Client: What surface does this nanobody cover on its target, bacterial adenylate kinase?

Target: MLTRVVILGLIGAGKGTQAVRVAEERDIVHISTGDMFRAAATAGTELGLRARGYMERGELVPDQVTIDMLLERISEPDAEGGFILDGFPRTGGQAEALERALAERGLGVDVVTRIEVPQEVLLDRIAKRADLEGRTDDRPEVAAERLRVQRTGIEDVARFYGARGVLVVVDGVGSVDEVAARLSEALDRVSPRVETA

Starting nanobody: QLQLVESGGGLVQPGGSLRLSCEASGFIFRYSSMGWYRQAPGKQRELVAYIHTSRRTDYADSVKGRFTISRDNAKNTVYLQMNSLRPEDTAIYYCAKDRDDDGDDGGLYWGKGTPVTVSS

Structure prediction before any mutation:
Amino acid sequence: MLTRVVILGLIGAGKGTQAVRVAEERDIVHISTGDMFRAAATAGTELGLRARGYMERGELVPDQVTIDMLLERISEPDAEGGFILDGFPRTGGQAEALERALAERGLGVDVVTRIEVPQEVLLDRIAKRADLEGRTDDRPEVAAERLRVQRTGIEDVARFYGARGVLVVVDGVGSVDEVAARLSEALDRVSPRVETA
Amino acid sequence: QLQLVESGGGLVQPGGSLRLSCEASGFIFRYSSMGWYRQAPGKQRELVAYIHTSRRTDYADSVKGRFTISRDNAKNTVYLQMNSLRPEDTAIYYCAKDRDDDGDDGGLYWGKGTPVTVSS
Repeated sequence: MLTRVVILGLIGAGKGTQAVRVAEERDIVHISTGDMFRAAATAGTELGLRARGYMERGELVPDQVTIDMLLERISEPDAEGGFILDGFPRTGGQAEALERALAERGLGVDVVTRIEVPQEVLLDRIAKRADLEGRTDDRPEVAAERLRVQRTGIEDVARFYGARGVLVVVDGVGSVDEVAARLSEALDRVSPRVETA
Repeated sequence: QLQLVESGGGLVQPGGSLRLSCEASGFIFRYSSMGWYRQAPGKQRELVAYIHTSRRTDYADSVKGRFTISRDNAKNTVYLQMNSLRPEDTAIYYCAKDRDDDGDDGGLYWGKGTPVTVSS
């Protein structure tokens, strides 16, 4: 039974919307990077306060702290049926550390889905988003550099999980419904849903 | 076309209550996590409360037990019920939409804000 999913995609790929849909369709919980940090910061635990300290200082939260927060989050009752991770891991090192931490608990990532969108399509979507949402993170040279950095990290994550035989690549060009259908079909090929008669 | 419109702010005495509302449009509301942030004069904007698409909620320590965030997906509206208000709750309160694409660049969207003043 495949219940532990990681979703990969560059900014503009629609990763978050698709992650929520997968979570609903498969009755698993959607866990985003932002969700993990907000939950940890408000939990009042020593780990949550440490994470909040980094964020308040404008520092990146160390990978092991992020993994520890994830491990706490997936131990909650609502995650017992599985989860889909959105926004972590973003590098090969993070993927290795996550897999090692999960293995210590007899767990592992069952499938990694990569939503692929050509760079020219991503840049077009980001430019249209700038017209609707504002411009601080949308200048073309900033967007292109962010995509380049993200792509390097995502390629390393994909290589790590591809070597483990759990990577599925999905064409992310099209409407939300079209991409969702492709994603659902791809996930079914790797982990068919249990039918009830 | 994305819009977040806050209402319900005002002047209130310590110990009083207010209910903030945020009507959202221009996106698929039920697929977005929503939050309330506040900014007091001379301070940085801070998270007050957050509600996930699963309806899981998180609160800042300073408001736990006094504030309740909720959402009505049929009305595309997120609420903040603020009870037992204190002078330190005085701030402009902003509705926020968390980003749909989870990169480090943030697609965080803000409303115009609604002022809340707690004064004796």

Consultant: It covers a largely helical, highly charged surface and reaches the glycine-rich phosphate-binding loop. All structures and outcomes here are computed predictions, untested by experiment. Numbering runs sequentially along each chain, without an antibody scheme.

Client: What does Arg56Tyr in the binder's CDR2 do?

Consultant: The design ranks far lower. Arg56 forms a salt bridge with target Glu76, despite lying against positively charged Arg73. With tyrosine, the nanobody has no reliable placement, so this sequence may depend on that bridge.

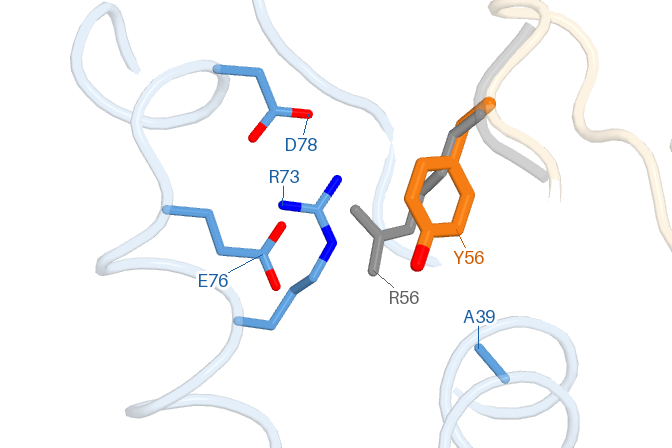
Arg56Tyr near target Arg73 and Glu76, with the old side chain gray, the new one orange and target residues blue. The close-ups each come from a single predicted structure, whose polar contacts are dashed; the text follows the consensus of the predictions, so the two can differ.

Client: And Met34Leu/Arg56Asn/Asp101Asn?

Consultant: Predicted binding is greatly reduced. In the parent sequence, Met34 in CDR1 makes no persistent contact, Arg56 pairs with target Glu76, and Asp101 in CDR3 hydrogen-bonds to the backbone of target Gly12, Gly14 and Lys15. That loop suits anions, but the mutant's placement is uncertain and no single mutation can be blamed.

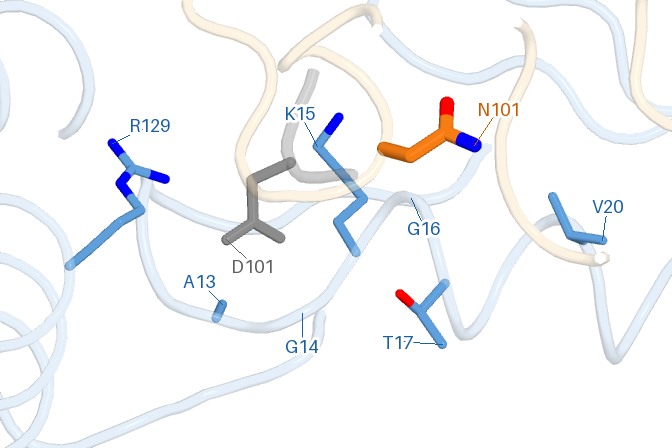
Asp101Asn beside target Gly14 and Lys15.

Client: What about Asp58Ala/Asp98Ile/Asp102Lys?

Consultant: It ranks lower. The mutations remove Asp58's hydrogen bond to target Thr42 and Asp98's salt bridge to target Arg38, and put a positive charge where Asp102 grazes target Lys15. Without a dependable pose, the cause stays open.

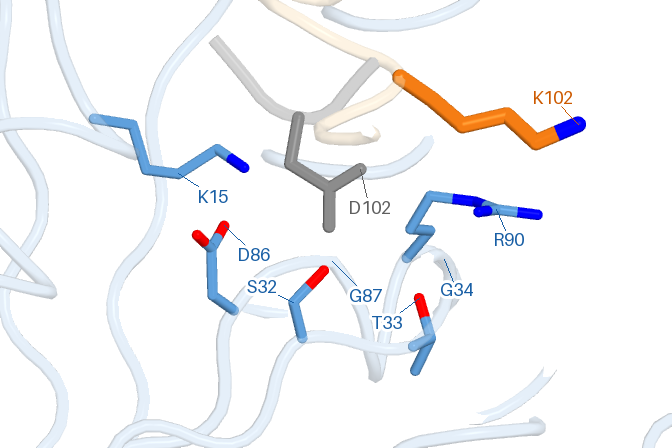
Asp102Lys near target Lys15 and Arg90.

Client: How does Thr53Met/Asp58Asn/Asp105Glu fare?

Consultant: It is predicted to destabilize the complex severely. Originally, Thr53 rests against target Val20, Asp58 against Ala39 and Thr42, and Asp105 pairs with target Arg146. Longer side chains may fit poorly, but the new contacts cannot be trusted.

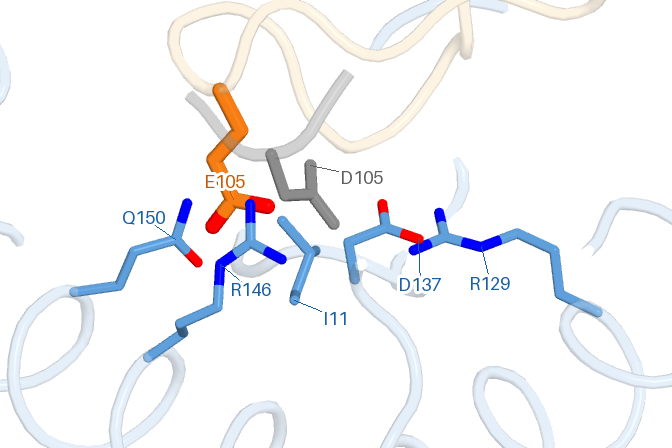
Asp105Glu, overlaid on the parent pose, near target Asp137 and Arg146.

Client: What happens with Tyr50Leu?

Consultant: The modelled interface improves, and this becomes the parent sequence. The CDR2 tyrosine touches and hydrogen-bonds to target Arg38, whereas leucine lies against target Asp35. Binder His52 also loses contacts with target His30. A smaller side chain may fit more easily, though the contacts don't explain the gain.

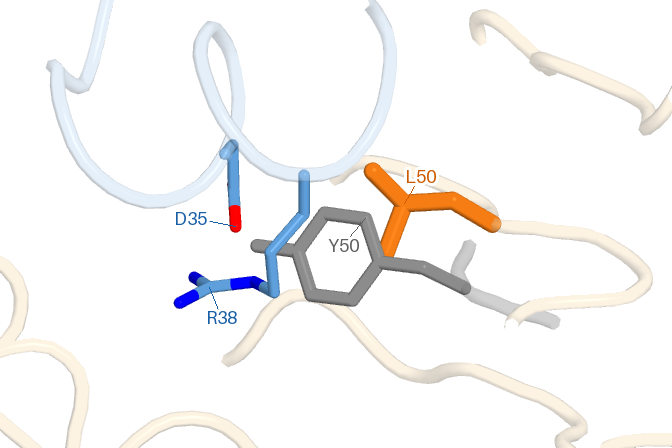
Tyr50Leu beside target Asp35 and Arg38.

Client: And Arg56Tyr on this parent sequence?

Consultant: It ranks far lower. Here Arg56 pairs with target Glu76 and Asp78. Neutral tyrosine cannot form those salt bridges, which may be why no convincing pose emerges.

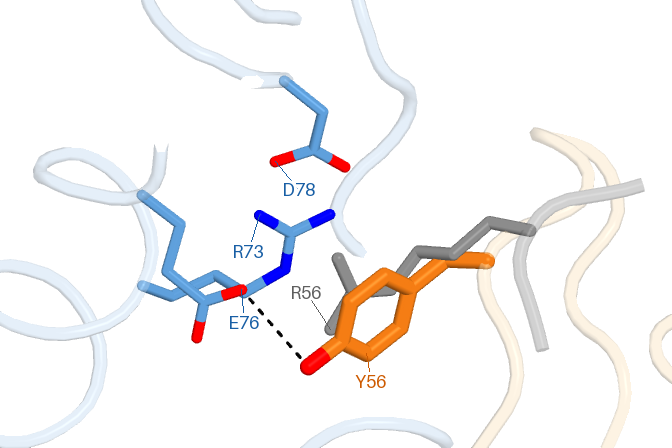
Arg56Tyr near target Arg73, Glu76 and Asp78.

Client: What about Leu50Tyr/Asp104Glu/Tyr109Lys?

Consultant: The modelled interface deteriorates. Tyr50 regains its hydrogen bond to target Arg38, but in CDR3, Glu104 loses aspartate's salt bridge to target Arg90. Lys109 hydrogen-bonds to target Glu133's backbone without tyrosine's packing, and binder Asp105 loses its bridge to target Arg146. Undoing the favorable leucine may contribute too.

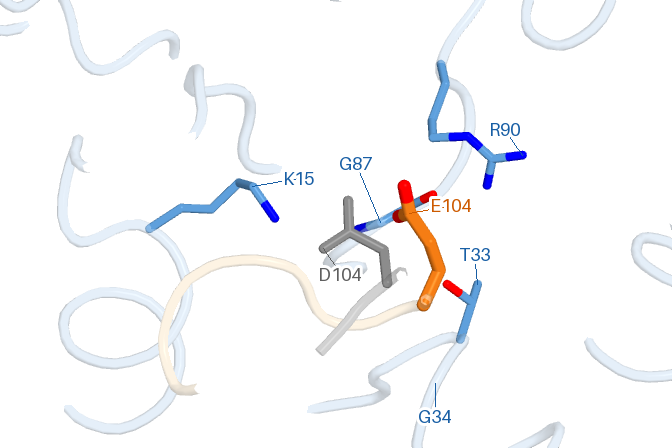
Asp104Glu near target Gly87 and Arg90.

Client: Does His52Thr change anything?

Consultant: Predicted binding is essentially unchanged, so the mutation is not kept. Either CDR2 side chain touches target Asp35. Binder Thr53 gains a hydrogen bond to target His30 while Arg56 loses its bridge to target Asp78, possibly an even trade.

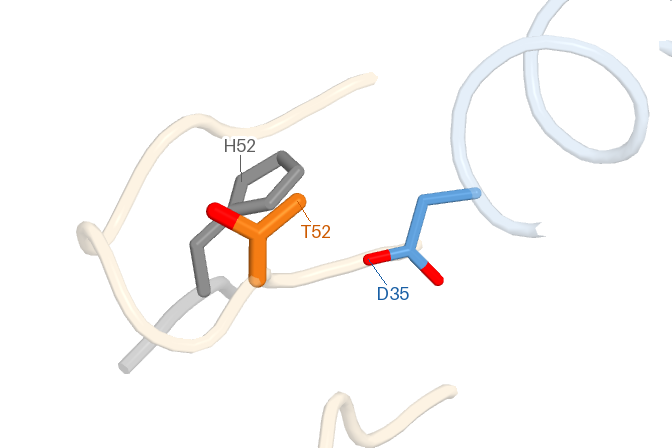
His52Thr beside target Asp35.

Client: And Leu108Arg in CDR3?

Consultant: It is predicted to destabilize the complex. Both residues lie against target Arg38, but arginine brings its own positive charge, so repulsion is the likely cost.

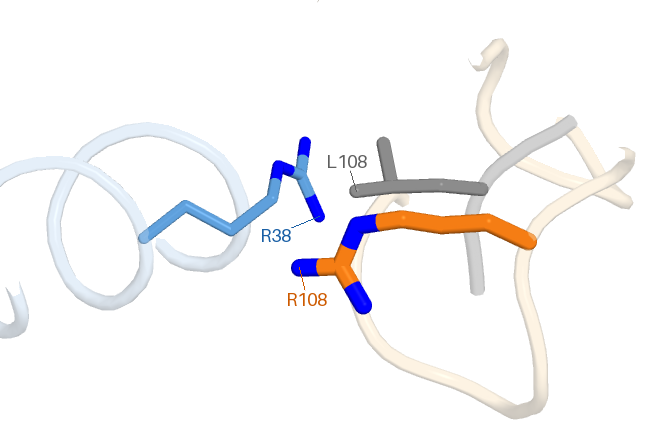
Leu108Arg beside target Arg38.

Client: How does Thr53Tyr do?

Consultant: Predicted binding is sharply reduced. Threonine sits against target Val20, and the tyrosine design finds no settled position. The ring may be too bulky there.

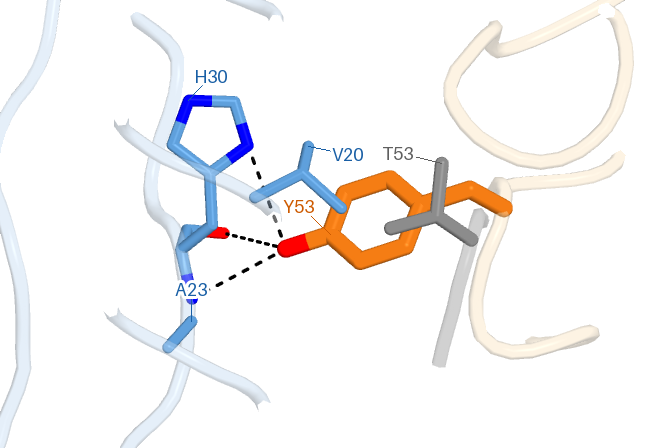
Thr53Tyr near target Val20, Ala23 and His30.

Client: What about His52Thr/Asp58Ala/Asp98Phe?

Consultant: This is predicted to stabilize the complex and becomes the parent sequence. Asp98 in CDR3 pairs with target Arg38 but sits near negatively charged Asp35. Phenylalanine lies against Arg38 instead, plausibly keeping contact without that repulsion. Thr52 and Ala58 still touch target Asp35 and Ala39, respectively. The nanobody repositions, linking its Thr53 to target His30 and its Lys97 to target Glu133, while Arg56 loses target Asp78. Threonine alone is neutral, but the credit cannot be divided further.

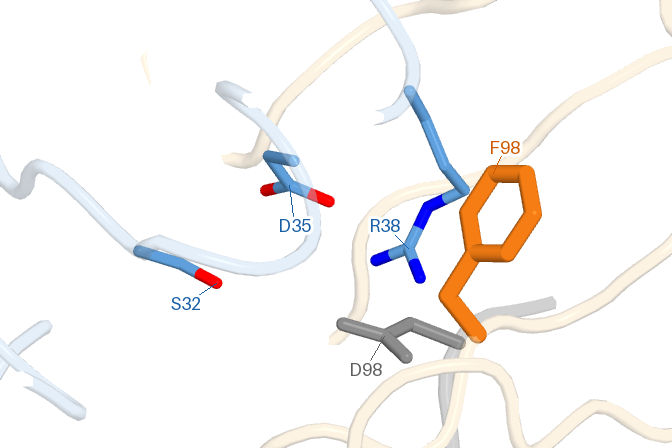
Asp98Phe near target Ser32, Asp35 and Arg38.

Client: What does Asp104Phe do?

Consultant: It ranks about the same and is not kept. In this pose, Asp104 pairs with target Arg146 near negatively charged Asp137. Phenylalanine meets target Phe37 and Met55 instead, so hydrophobic contact may offset the lost salt bridge.

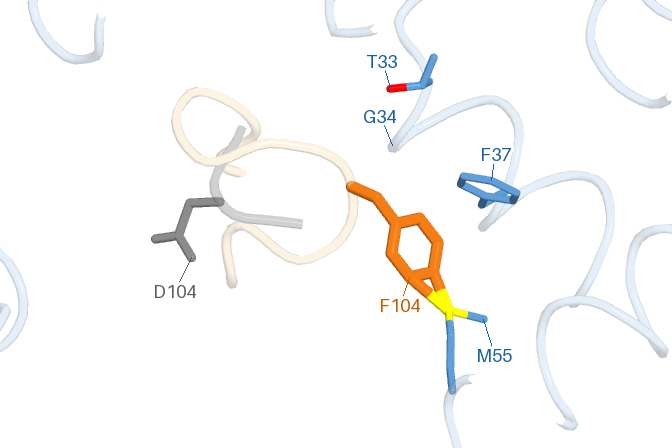
Asp104Phe near target Phe37 and Met55, with the parent overlaid on the new pose.

Client: And Asp102Asn?

Consultant: The modelled interface holds level, and the parent sequence stays. Asparagine keeps aspartate's contact with target Ile11, adds Leu10 and hydrogen-bonds to target Lys15, yet these additions bring no evident benefit.

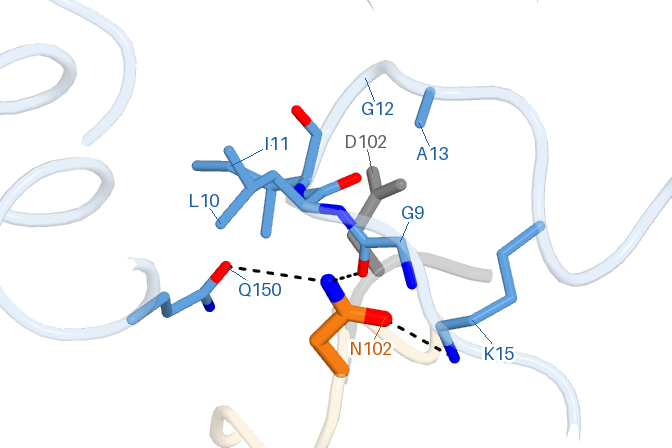
Asp102Asn near target Leu10, Ile11 and Lys15.

Client: How about Leu50Arg/Asp104Gly/Asp105Glu?

Consultant: The modelled interface deteriorates badly. Leu50 touches target Arg38 and Ala39, whereas arginine hydrogen-bonds to target Asp35's backbone but brings positive charge near Arg38. Gly104 gives up the bridge to target Arg146, and binder position 105 stays marginal. Repulsion and a looser loop could both contribute.

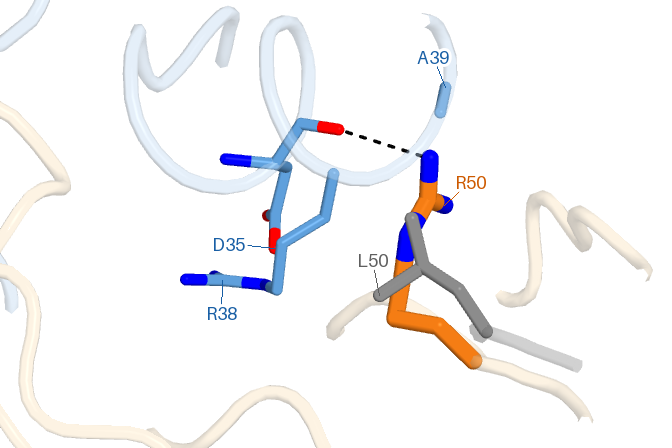
Leu50Arg near target Asp35, Arg38 and Ala39.

Client: What happens with Asp100Glu?

Consultant: Predicted binding is about unchanged, and aspartate stays. In CDR3, Asp100 hydrogen-bonds to target Ser32 and pairs with Arg38, while glutamate only brushes target Gly16. Escaping the negative charge of target Asp35 may compensate.

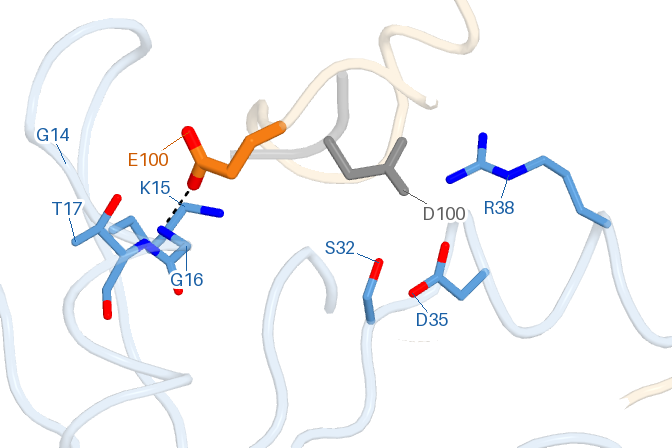
Asp100Glu near target Gly16, Ser32, Asp35 and Arg38.

Client: And Arg56Tyr on the current parent sequence?

Consultant: It ranks higher and is kept. Tyrosine lies against target Arg73 and Glu76, replacing the salt bridge to Glu76 with a hydrogen bond and removing the like charge beside Arg73. Binder Ser54 gains contact with target Val29, though binder Arg99 loses its bridge to target Asp138. Since this mutation does much worse in the earlier backgrounds, the repositioning that accompanies His52Thr/Asp58Ala/Asp98Phe may be what accommodates it.

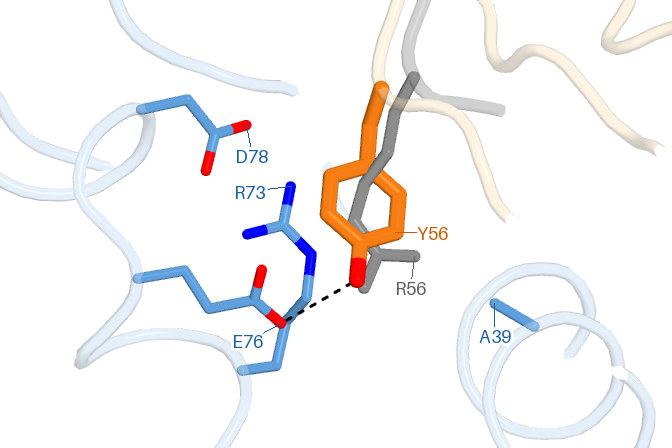
Arg56Tyr near target Arg73, Glu76 and Asp78.

Client: What does Thr53Tyr do here?

Consultant: It is predicted to destabilize the complex greatly. Threonine touches target Val20 and hydrogen-bonds to His30, while tyrosine leaves the nanobody without a credible placement. Limited room is again a plausible reason.

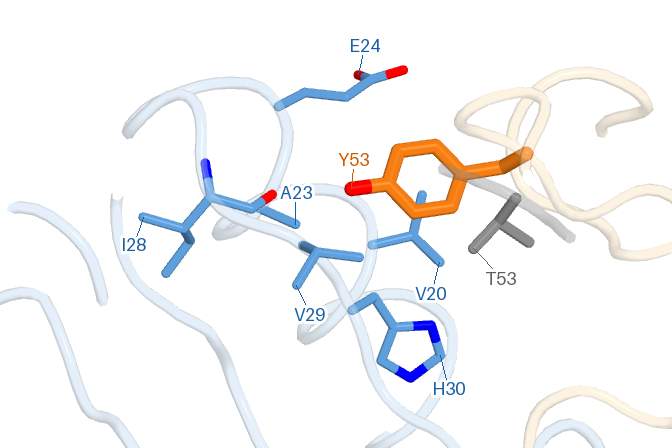
Thr53Tyr near target Val20, Val29 and His30.

Client: Which design is best overall?

Consultant: The one carrying Tyr50Leu/His52Thr/Arg56Tyr/Asp58Ala/Asp98Phe. It ranks far higher than the start, with a confidently predicted interface.

Its sequence is: QLQLVESGGGLVQPGGSLRLSCEASGFIFRYSSMGWYRQAPGKQRELVALITTSRYTAYADSVKGRFTISRDNAKNTVYLQMNSLRPEDTAIYYCAKFRDDDGDDGGLYWGKGTPVTVSS

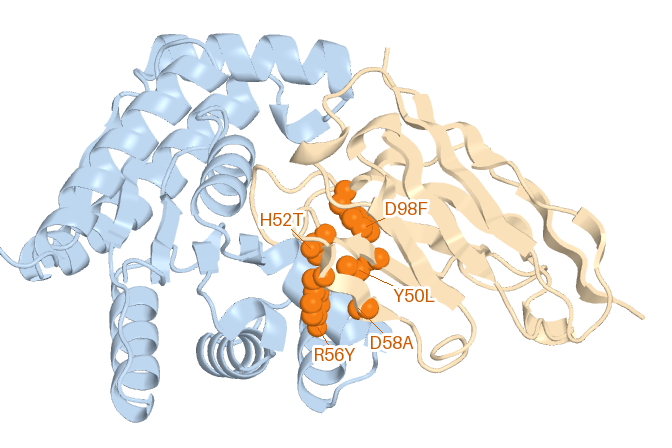
The whole complex, with the target pale blue, the binder pale orange and side chains that differ from the start as orange spheres.

Client: So what does this target want from a binder?

Consultant: The predictions favor uncharged packing over target Asp35, Arg38 and Ala39, supplied by binder Leu50, Thr52, Ala58 and Phe98. They favor a small threonine at binder position 53, against target Val20 and His30. Tyrosine at 56 suits target Arg73 and Glu76, but only with the mutations at 52, 58 and 98 in place.

In CDR1, Tyr31 covers target Thr17, Val20 and Arg21, and binder Arg30 pairs with target Glu24. An acidic CDR3 meets the target's arginines, although binder positions 100, 102 and 104 each tolerate a substitution.

The predictions disfavor bulk at binder position 53 and positive charge near target Arg38, as at binder position 108 and possibly 50. They also show that a mutation rejected in one background can deserve another look once the pose changes.